The starting design is a 119-residue nanobody directed at an archaeal YcfA family protein. It sits against a helix of the target, with CDR3 reaching onto the neighbouring strands and loop.

Target: MWTALSKIPLLSALKVIKTLSAFGYEPIRRTGSHIHLLHPETKRLVTVQNHPGIAIGTLISILIQADIERKDFLSHLK

Starting nanobody: EVQLVESGGGLVQPGRSLTLSCAASGFTISNDVMGWYRQAPGKQRELVAAIYGSRTDYADSVKGRFTISRDNAKNSIYLQMNSLRPEDTALYYCARLDSETGSEEDLVWGQGTQVTVSS

Backbone model:
Amino acid sequence: MWTALSKIPLLSALKVIKTLSAFGYEPIRRTGSHIHLLHPETKRLVTVQNHPGIAIGTLISILIQADIERKDFLSHLK
Amino acid sequence: EVQLVESGGGLVQPGRSLTLSCAASGFTISNDVMGWYRQAPGKQRELVAAIYGSRTDYADSVKGRFTISRDNAKNSIYLQMNSLRPEDTALYYCARLDSETGSEEDLVWGQGTQVTVSS
Repeated sequence: MWTALSKIPLLSALKVIKTLSAFGYEPIRRTGSHIHLLHPETKRLVTVQNHPGIAIGTLISILIQADIERKDFLSHLK
Repeated sequence: EVQLVESGGGLVQPGRSLTLSCAASGFTISNDVMGWYRQAPGKQRELVAAIYGSRTDYADSVKGRFTISRDNAKNSIYLQMNSLRPEDTALYYCARLDSETGSEEDLVWGQGTQVTVSS
């Protein structure tokens, strides 16, 4: 639900990465300001920009690449 | 030079349909997350649809009425808008959602195409 995403504060890269770990993504490499995560079973790679406030569009891009539903991601935010 | 050019906007009556087009140049869209934003007067810009490969996602307000699609041969994305409502009145922007820094200021945007739904 994009409306719910637009109502929360922008998430830091660390928060996004921590939440992605609940979906099986593991950080495997850093390239400058980019943190690369791999899902070891699906072999999907996702890149998270190391930014203190990830733009909503960028977050949606990360989730769609990771094949994660927005509502499921939101339910795992701490 | 990366550029996005939107087209297909217009004035239509409620319940009618429009197809928006976005032609990309300077990059190949097949490997990027692309999307459509809209901004109504006095409101914040909102992401309404996104596409990556065969995966799509939509804002709840347009789900079931709008369909995003991609034509890699034409390096273009489209937005099919059905059952249009006055609330859909906005300037529609094509965007590449893959920001280099994660910041909204680094997103690539087109100039926008106006859609007006009025009886």

Numbering runs sequentially along each chain, with no antibody scheme. All structures and binding effects here are computed predictions rather than laboratory measurements.

The nanobody's V33, L47, Y52 and L97 cover the target helix from G57 to Q65. In CDR2, R55 and D57 form salt bridges with target D67 and R70, respectively, while the CDR3 backbone hydrogen-bonds to target H34, Q49 and A55. This design is our first lead.

## Mutant 1: R55F

In predicted binding, R55F underperforms the starting design. Besides pairing with target D67, the arginine lies against I64 and hydrogen-bonds to the Q65 backbone. Phenylalanine removes a positive charge near target R44, but it can form neither polar link, which may explain why the mutant cannot be placed reliably.

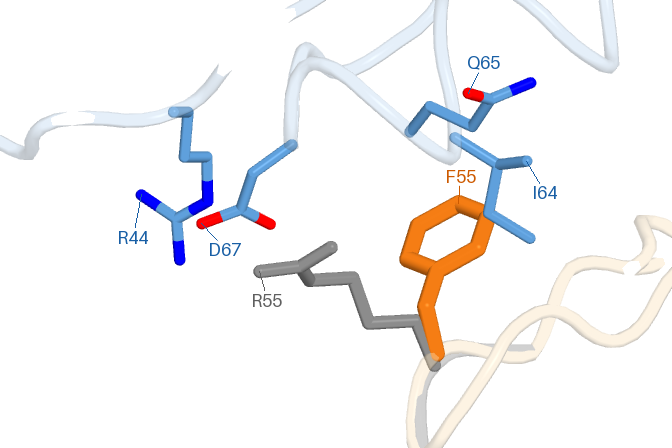
R55F laid onto the earlier design's pose, with the old side chain gray, the new one orange, and target R44, I64, Q65 and D67 blue. Throughout, dashed lines are the polar contacts of just the one model drawn; a bond that most other predictions lack is treated as absent in the text.

## Mutant 2: S103T

S103T has essentially no effect on modelled binding. This CDR3 serine only brushes target H51 and A55, while threonine, with its extra methyl group, rests against H51. Neither that nor the contacts gained elsewhere bring a clear benefit, so serine stays.

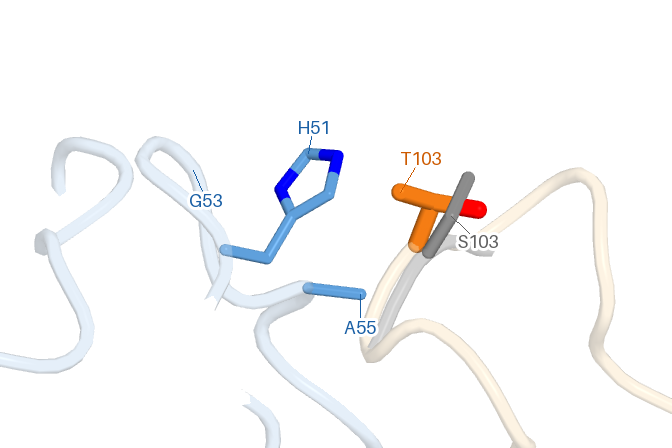
S103T beside target H51, G53 and A55.

## Mutant 3: T101A/G102V

Computed against the current lead, T101A/G102V comes out positive for binding. T101 only skims target Q49 and H51, whereas A101 makes a backbone hydrogen bond to target T58. Position 102 trades glycine's backbone bond with target A55 for valine's contact with H51.

The pose shifts too: binder S99 moves its backbone bond from target Q49 to S61, and binder D98 and E100 lose hydrogen bonds. The loop may fit better overall, though neither edit can be credited alone. Both carry forward.

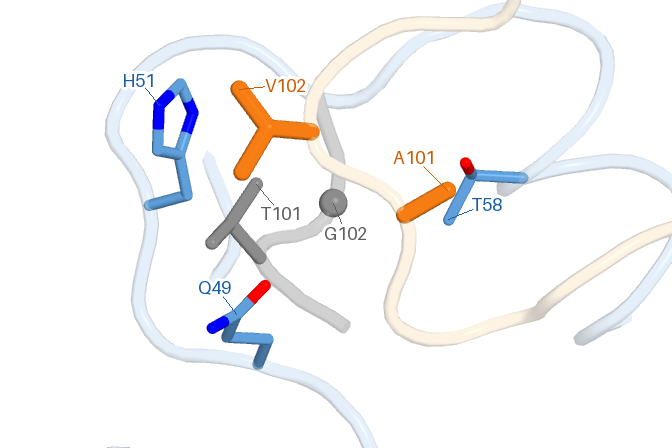
T101A/G102V with target Q49, H51 and T58.

## Mutant 4: R55I

The model suggests that R55I leaves affinity far lower than before. In the current lead, the arginine touches target I64 and D67 and hydrogen-bonds to the backbone of I64 and Q65. With isoleucine, no dependable binding arrangement emerges. As with phenylalanine, a hydrophobic side chain seems unable to replace arginine's polar tip, and R55 stays.

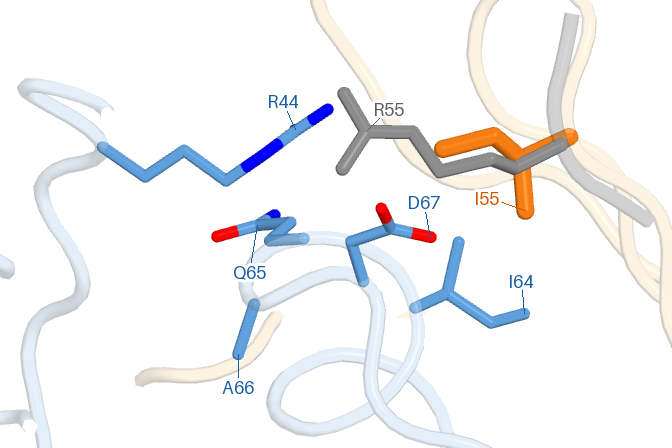
R55I among target R44, I64, Q65, A66 and D67.

## Mutant 5: Y52G

Predicted binding places Y52G above the current lead. The CDR2 tyrosine lies across target I64 and Q65, while glycine hardly reaches I64. Nearby, however, binder R55 gains contact with target I68, and binder D57 settles against target R70. Removing the ring plausibly lets CDR2 seat more closely, even though binder V33 loses touch with target Q65. Y52G joins the lead.

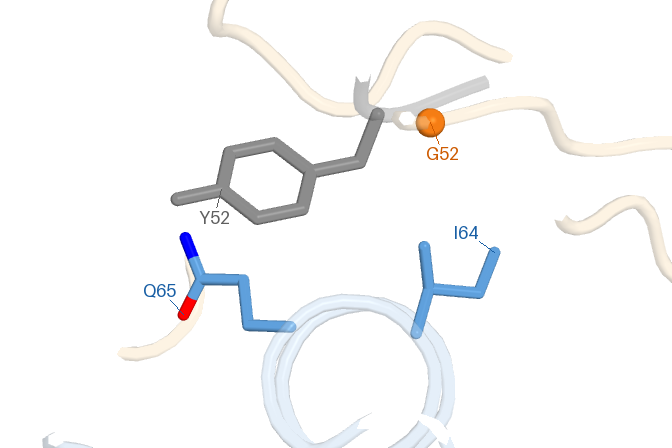
Y52G next to target I64 and Q65.

## Mutant 6: G52R

The G52R mutant is expected to bind much more weakly than the current lead. Arginine reaches target I64 more fully than glycine does, but both it and binder R55 now sit near the positive target R44, and R55 loses target I68. Repulsion and crowding probably outweigh the added contact. Glycine stays.

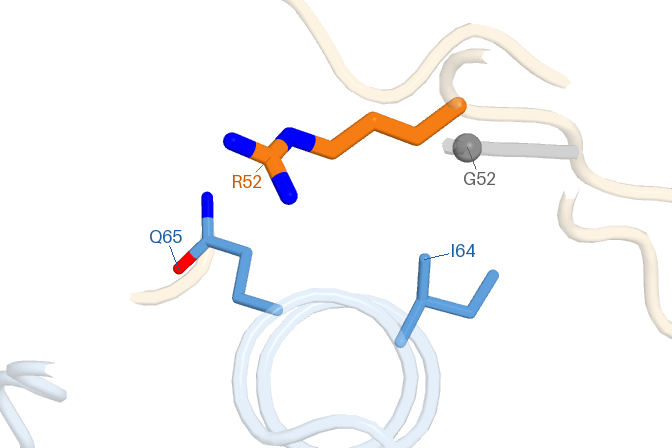
G52R alongside target I64 and Q65.

## Mutant 7: V33D/L97Q

V33D/L97Q sharply weakens predicted binding. In the lead, V33 in CDR1 covers target S61 and I64, and L97 in CDR3 covers G57 and S61. The mutant has no trustworthy placement. Burying a charge and a polar amide against the helix is likely costly, but their effects cannot be separated, and both edits are dropped.

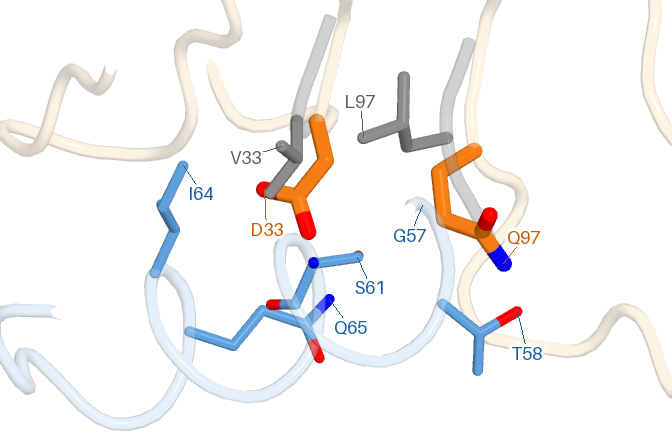
V33D/L97Q laid onto the earlier design's pose, with target G57, T58, S61, I64 and Q65.

## Mutant 8: A59R

For A59R, the computed outcome is about flat against the current lead. Alanine touches target L5, while the much longer arginine merely grazes L5 and S6. This CDR2 position seems peripheral enough to accept a large, charged residue without profiting from it. The lead keeps alanine.

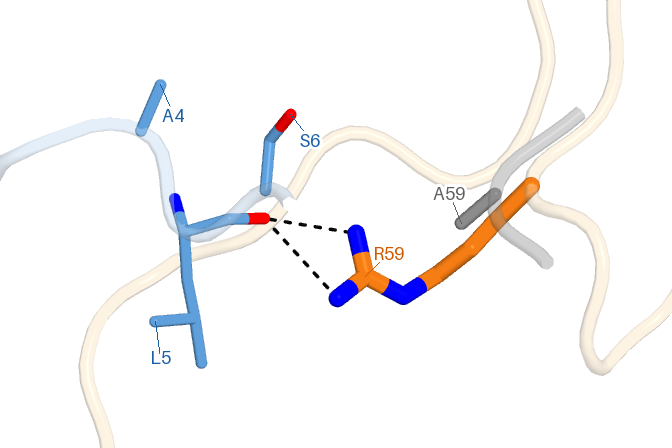
A59R near target A4, L5 and S6.

## Mutant 9: G52W

According to the model, G52W leaves affinity much lower than before. Glycine makes only glancing contact with target I64, and with tryptophan the nanobody finds no convincing position. There are no new contacts to interpret, but the result fits the idea that bulk here obstructs CDR2. The edit is discarded.

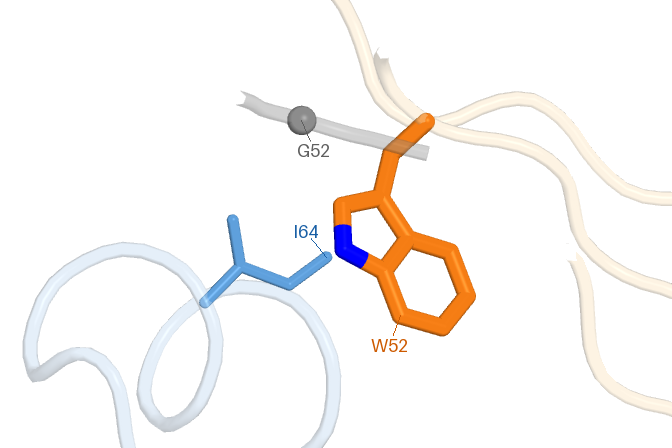
G52W beside target I64.

## Mutant 10: D57T

The prediction puts D57T below the current lead. Aspartate lies against target R70 and forms a salt bridge with it, whereas threonine keeps just a hydrogen bond. A neutral hydroxyl appears to be a poorer partner for that arginine than a negative carboxylate, so D57 remains.

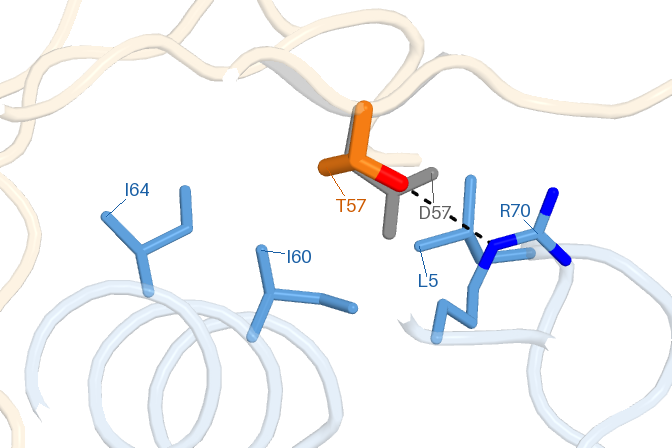
D57T with target L5, I60, I64 and R70.

## Mutant 11: A50W/L97H

Modelled binding of A50W/L97H falls far short of the current lead. Binder A50 sits just within reach of target I60 and I64, and L97 lies against target G57 and S61. The mutant's position on the target is uncertain. Tryptophan may overfill a small space, histidine may be a poor substitute for leucine, or both. Neither is kept.

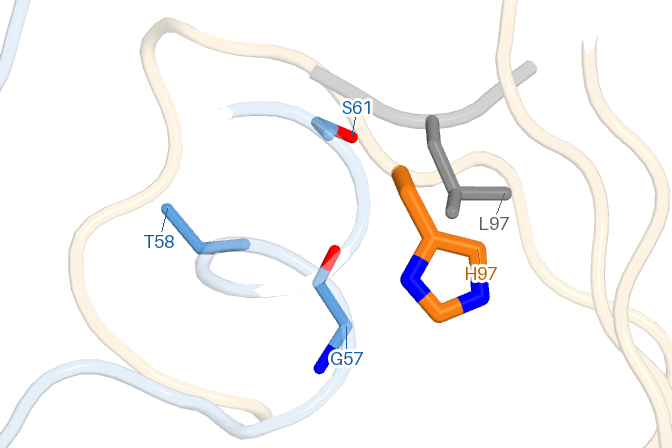
The L97H edit of this pair, with target G57, T58 and S61.

## Mutant 12: L97F

L97F is predicted to weaken binding greatly. Phenylalanine touches the same target residues as leucine, G57 and S61, but binder S99 loses its hold on S61 and its hydrogen bond to target Q65. The larger, rigid ring seems to keep its own contacts at a neighbour's expense. Leucine stays.

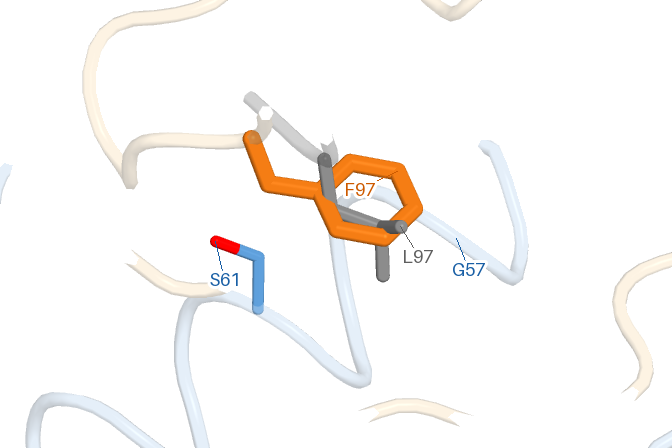
L97F against target G57 and S61.

## Mutant 13: L107F

Compared with the current lead, L107F computes as strongly positive for binding. This CDR3 leucine has no consistent contact with the target, while phenylalanine reaches target G57. Glycine leaves the helix backbone exposed, offering a surface that may suit a flat ring.

Elsewhere, binder L97 swaps its packing against target S61 for a backbone hydrogen bond, and binder D57 and V102 gain target I60 and Q49, respectively. A salt bridge between binder D60 and target R70 is lost. L107F carries forward.

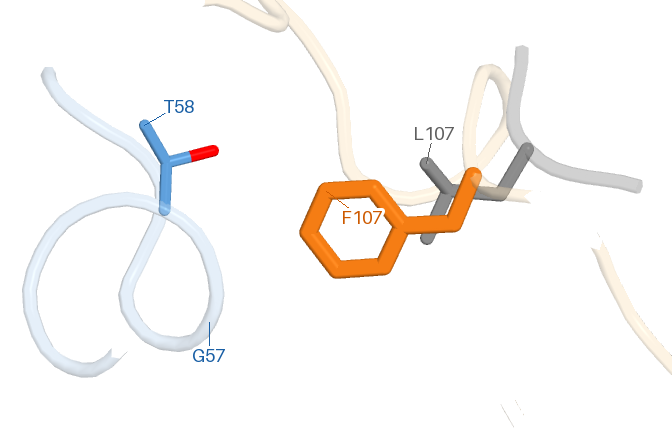
L107F beside target G57 and T58.

## Mutant 14: A50W/V102Q

The model suggests that A50W/V102Q leaves affinity far lower. Glutamine retains valine's contacts with target Q49 and H51. Tryptophan reaches beyond alanine to press on target L5, I60 and R70, while binder L47 loses target I60 and binder R55 loses I64 and I68. Displacement by tryptophan is a reasonable suspicion, but A50W has not been tested alone. The lead is unchanged.

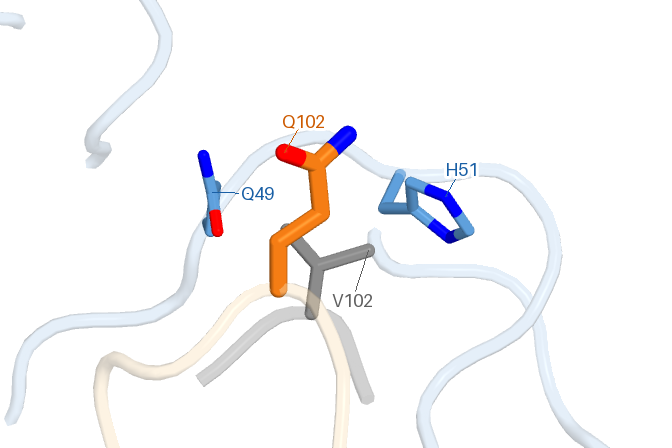
The V102Q edit of this pair, with target Q49 and H51.

## Mutant 15: G52Y/E104D

G52Y/E104D ranks below the current lead in predicted binding. Tyrosine regains target I64 and Q65, while binder R55 recovers bonds to their backbone but loses target I68 and sits near R44 again.

In CDR3, E104 lies along target A55 and G57 and hydrogen-bonds to the G57 backbone. Aspartate, one carbon shorter, only grazes A55. Either edit could account for the decline, and neither is kept.

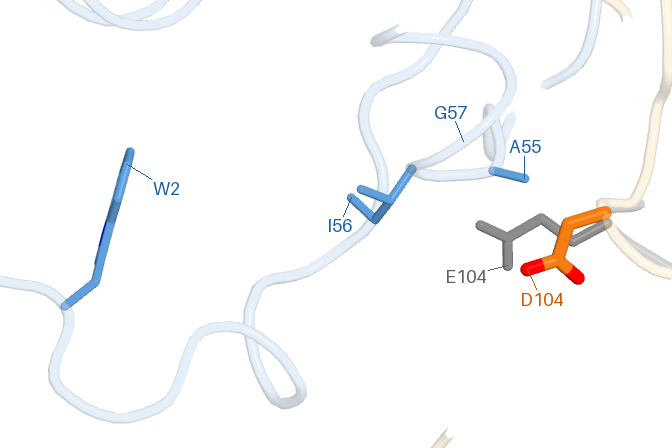
The E104D edit of this pair, with target W2, A55, I56 and G57.

## Mutant 16: E104Y

The E104Y mutant's computed binding trails the current lead by a wide margin. Tyrosine loses glutamate's contact and hydrogen bond with target G57 and scarcely meets A55. Backbone NH groups at the start of a helix often welcome a carboxylate, so both charge and reach may matter here. Glutamate stays.

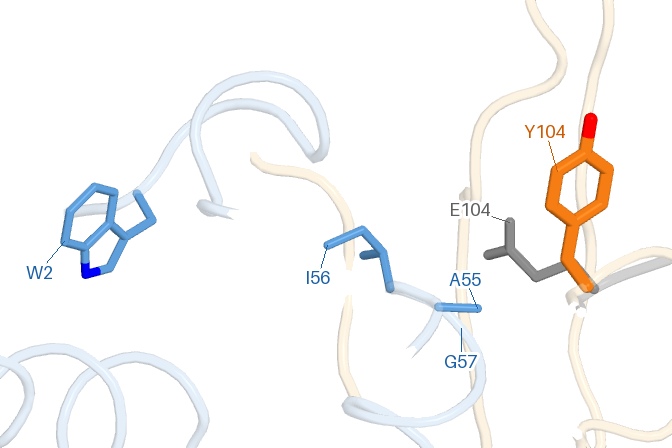
E104Y near target W2, A55, I56 and G57.

## Mutant 17: F107H

F107H weakens modelled binding. Histidine rests on target T58 instead of G57. Binder L97 and S99 also lose their backbone bonds to target S61, and binder V102 loses target Q49. The smaller, more polar ring apparently supports CDR3 less well, so phenylalanine stays.

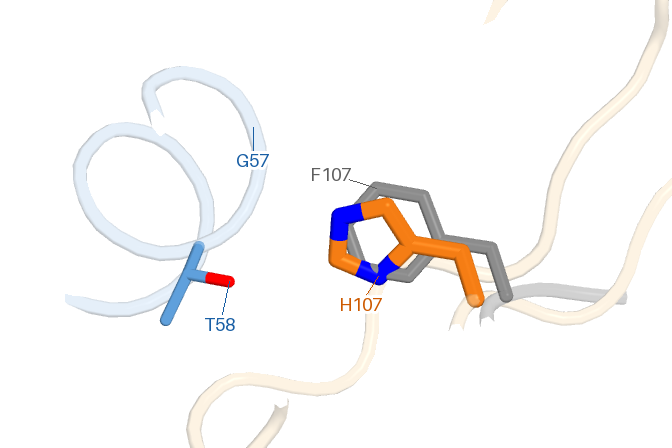
F107H with target G57 and T58.

## What this target wants

The best design overall carries Y52G/T101A/G102V/L107F. It is predicted to bind far better than the start, with a confidently modelled interface.

Final nanobody: EVQLVESGGGLVQPGRSLTLSCAASGFTISNDVMGWYRQAPGKQRELVAAIGGSRTDYADSVKGRFTISRDNAKNSIYLQMNSLRPEDTALYYCARLDSEAVSEEDFVWGQGTQVTVSS

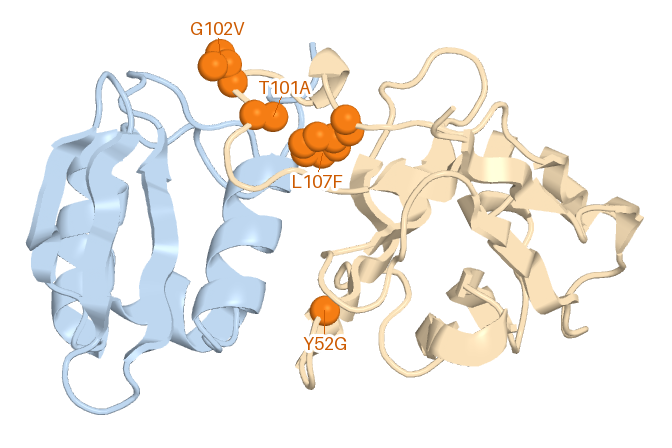
The final complex, with the target pale blue, the binder pale orange, and side chains that differ from the start as orange spheres.

The predictions favor closely fitted hydrophobic cover over the target helix, supplied by binder V33, L47, L97 and F107. Placement matters as much as chemistry: phenylalanine touches target G57 from either 97 or 107, yet it helps only at 107.

Around that patch, they favor charged side chains with specific partners: binder R55 with target D67, binder D57 with target R70, and binder E104 with the backbone of target G57. Glycine does best among the residues tried at binder position 52, probably by leaving room for its neighbours. In CDR3, A101 and V102 are favored as a pair, with S99 holding target S61 and Q65, and E100 meeting target H34. The edits at binder positions 59 and 103 make little difference.

The predictions argue against hydrophobic replacements at 55, removing the negative charge at 57 or 104, bulk at 52, an aromatic ring at 97 and histidine at 107. Tryptophan at 50, aspartate at 33 or 104, and glutamine at 97 or 102 are also suspect, though only on the evidence of paired edits. On this target, a larger side chain is worth considering where it reaches uncovered surface without displacing the residues that carry the interface.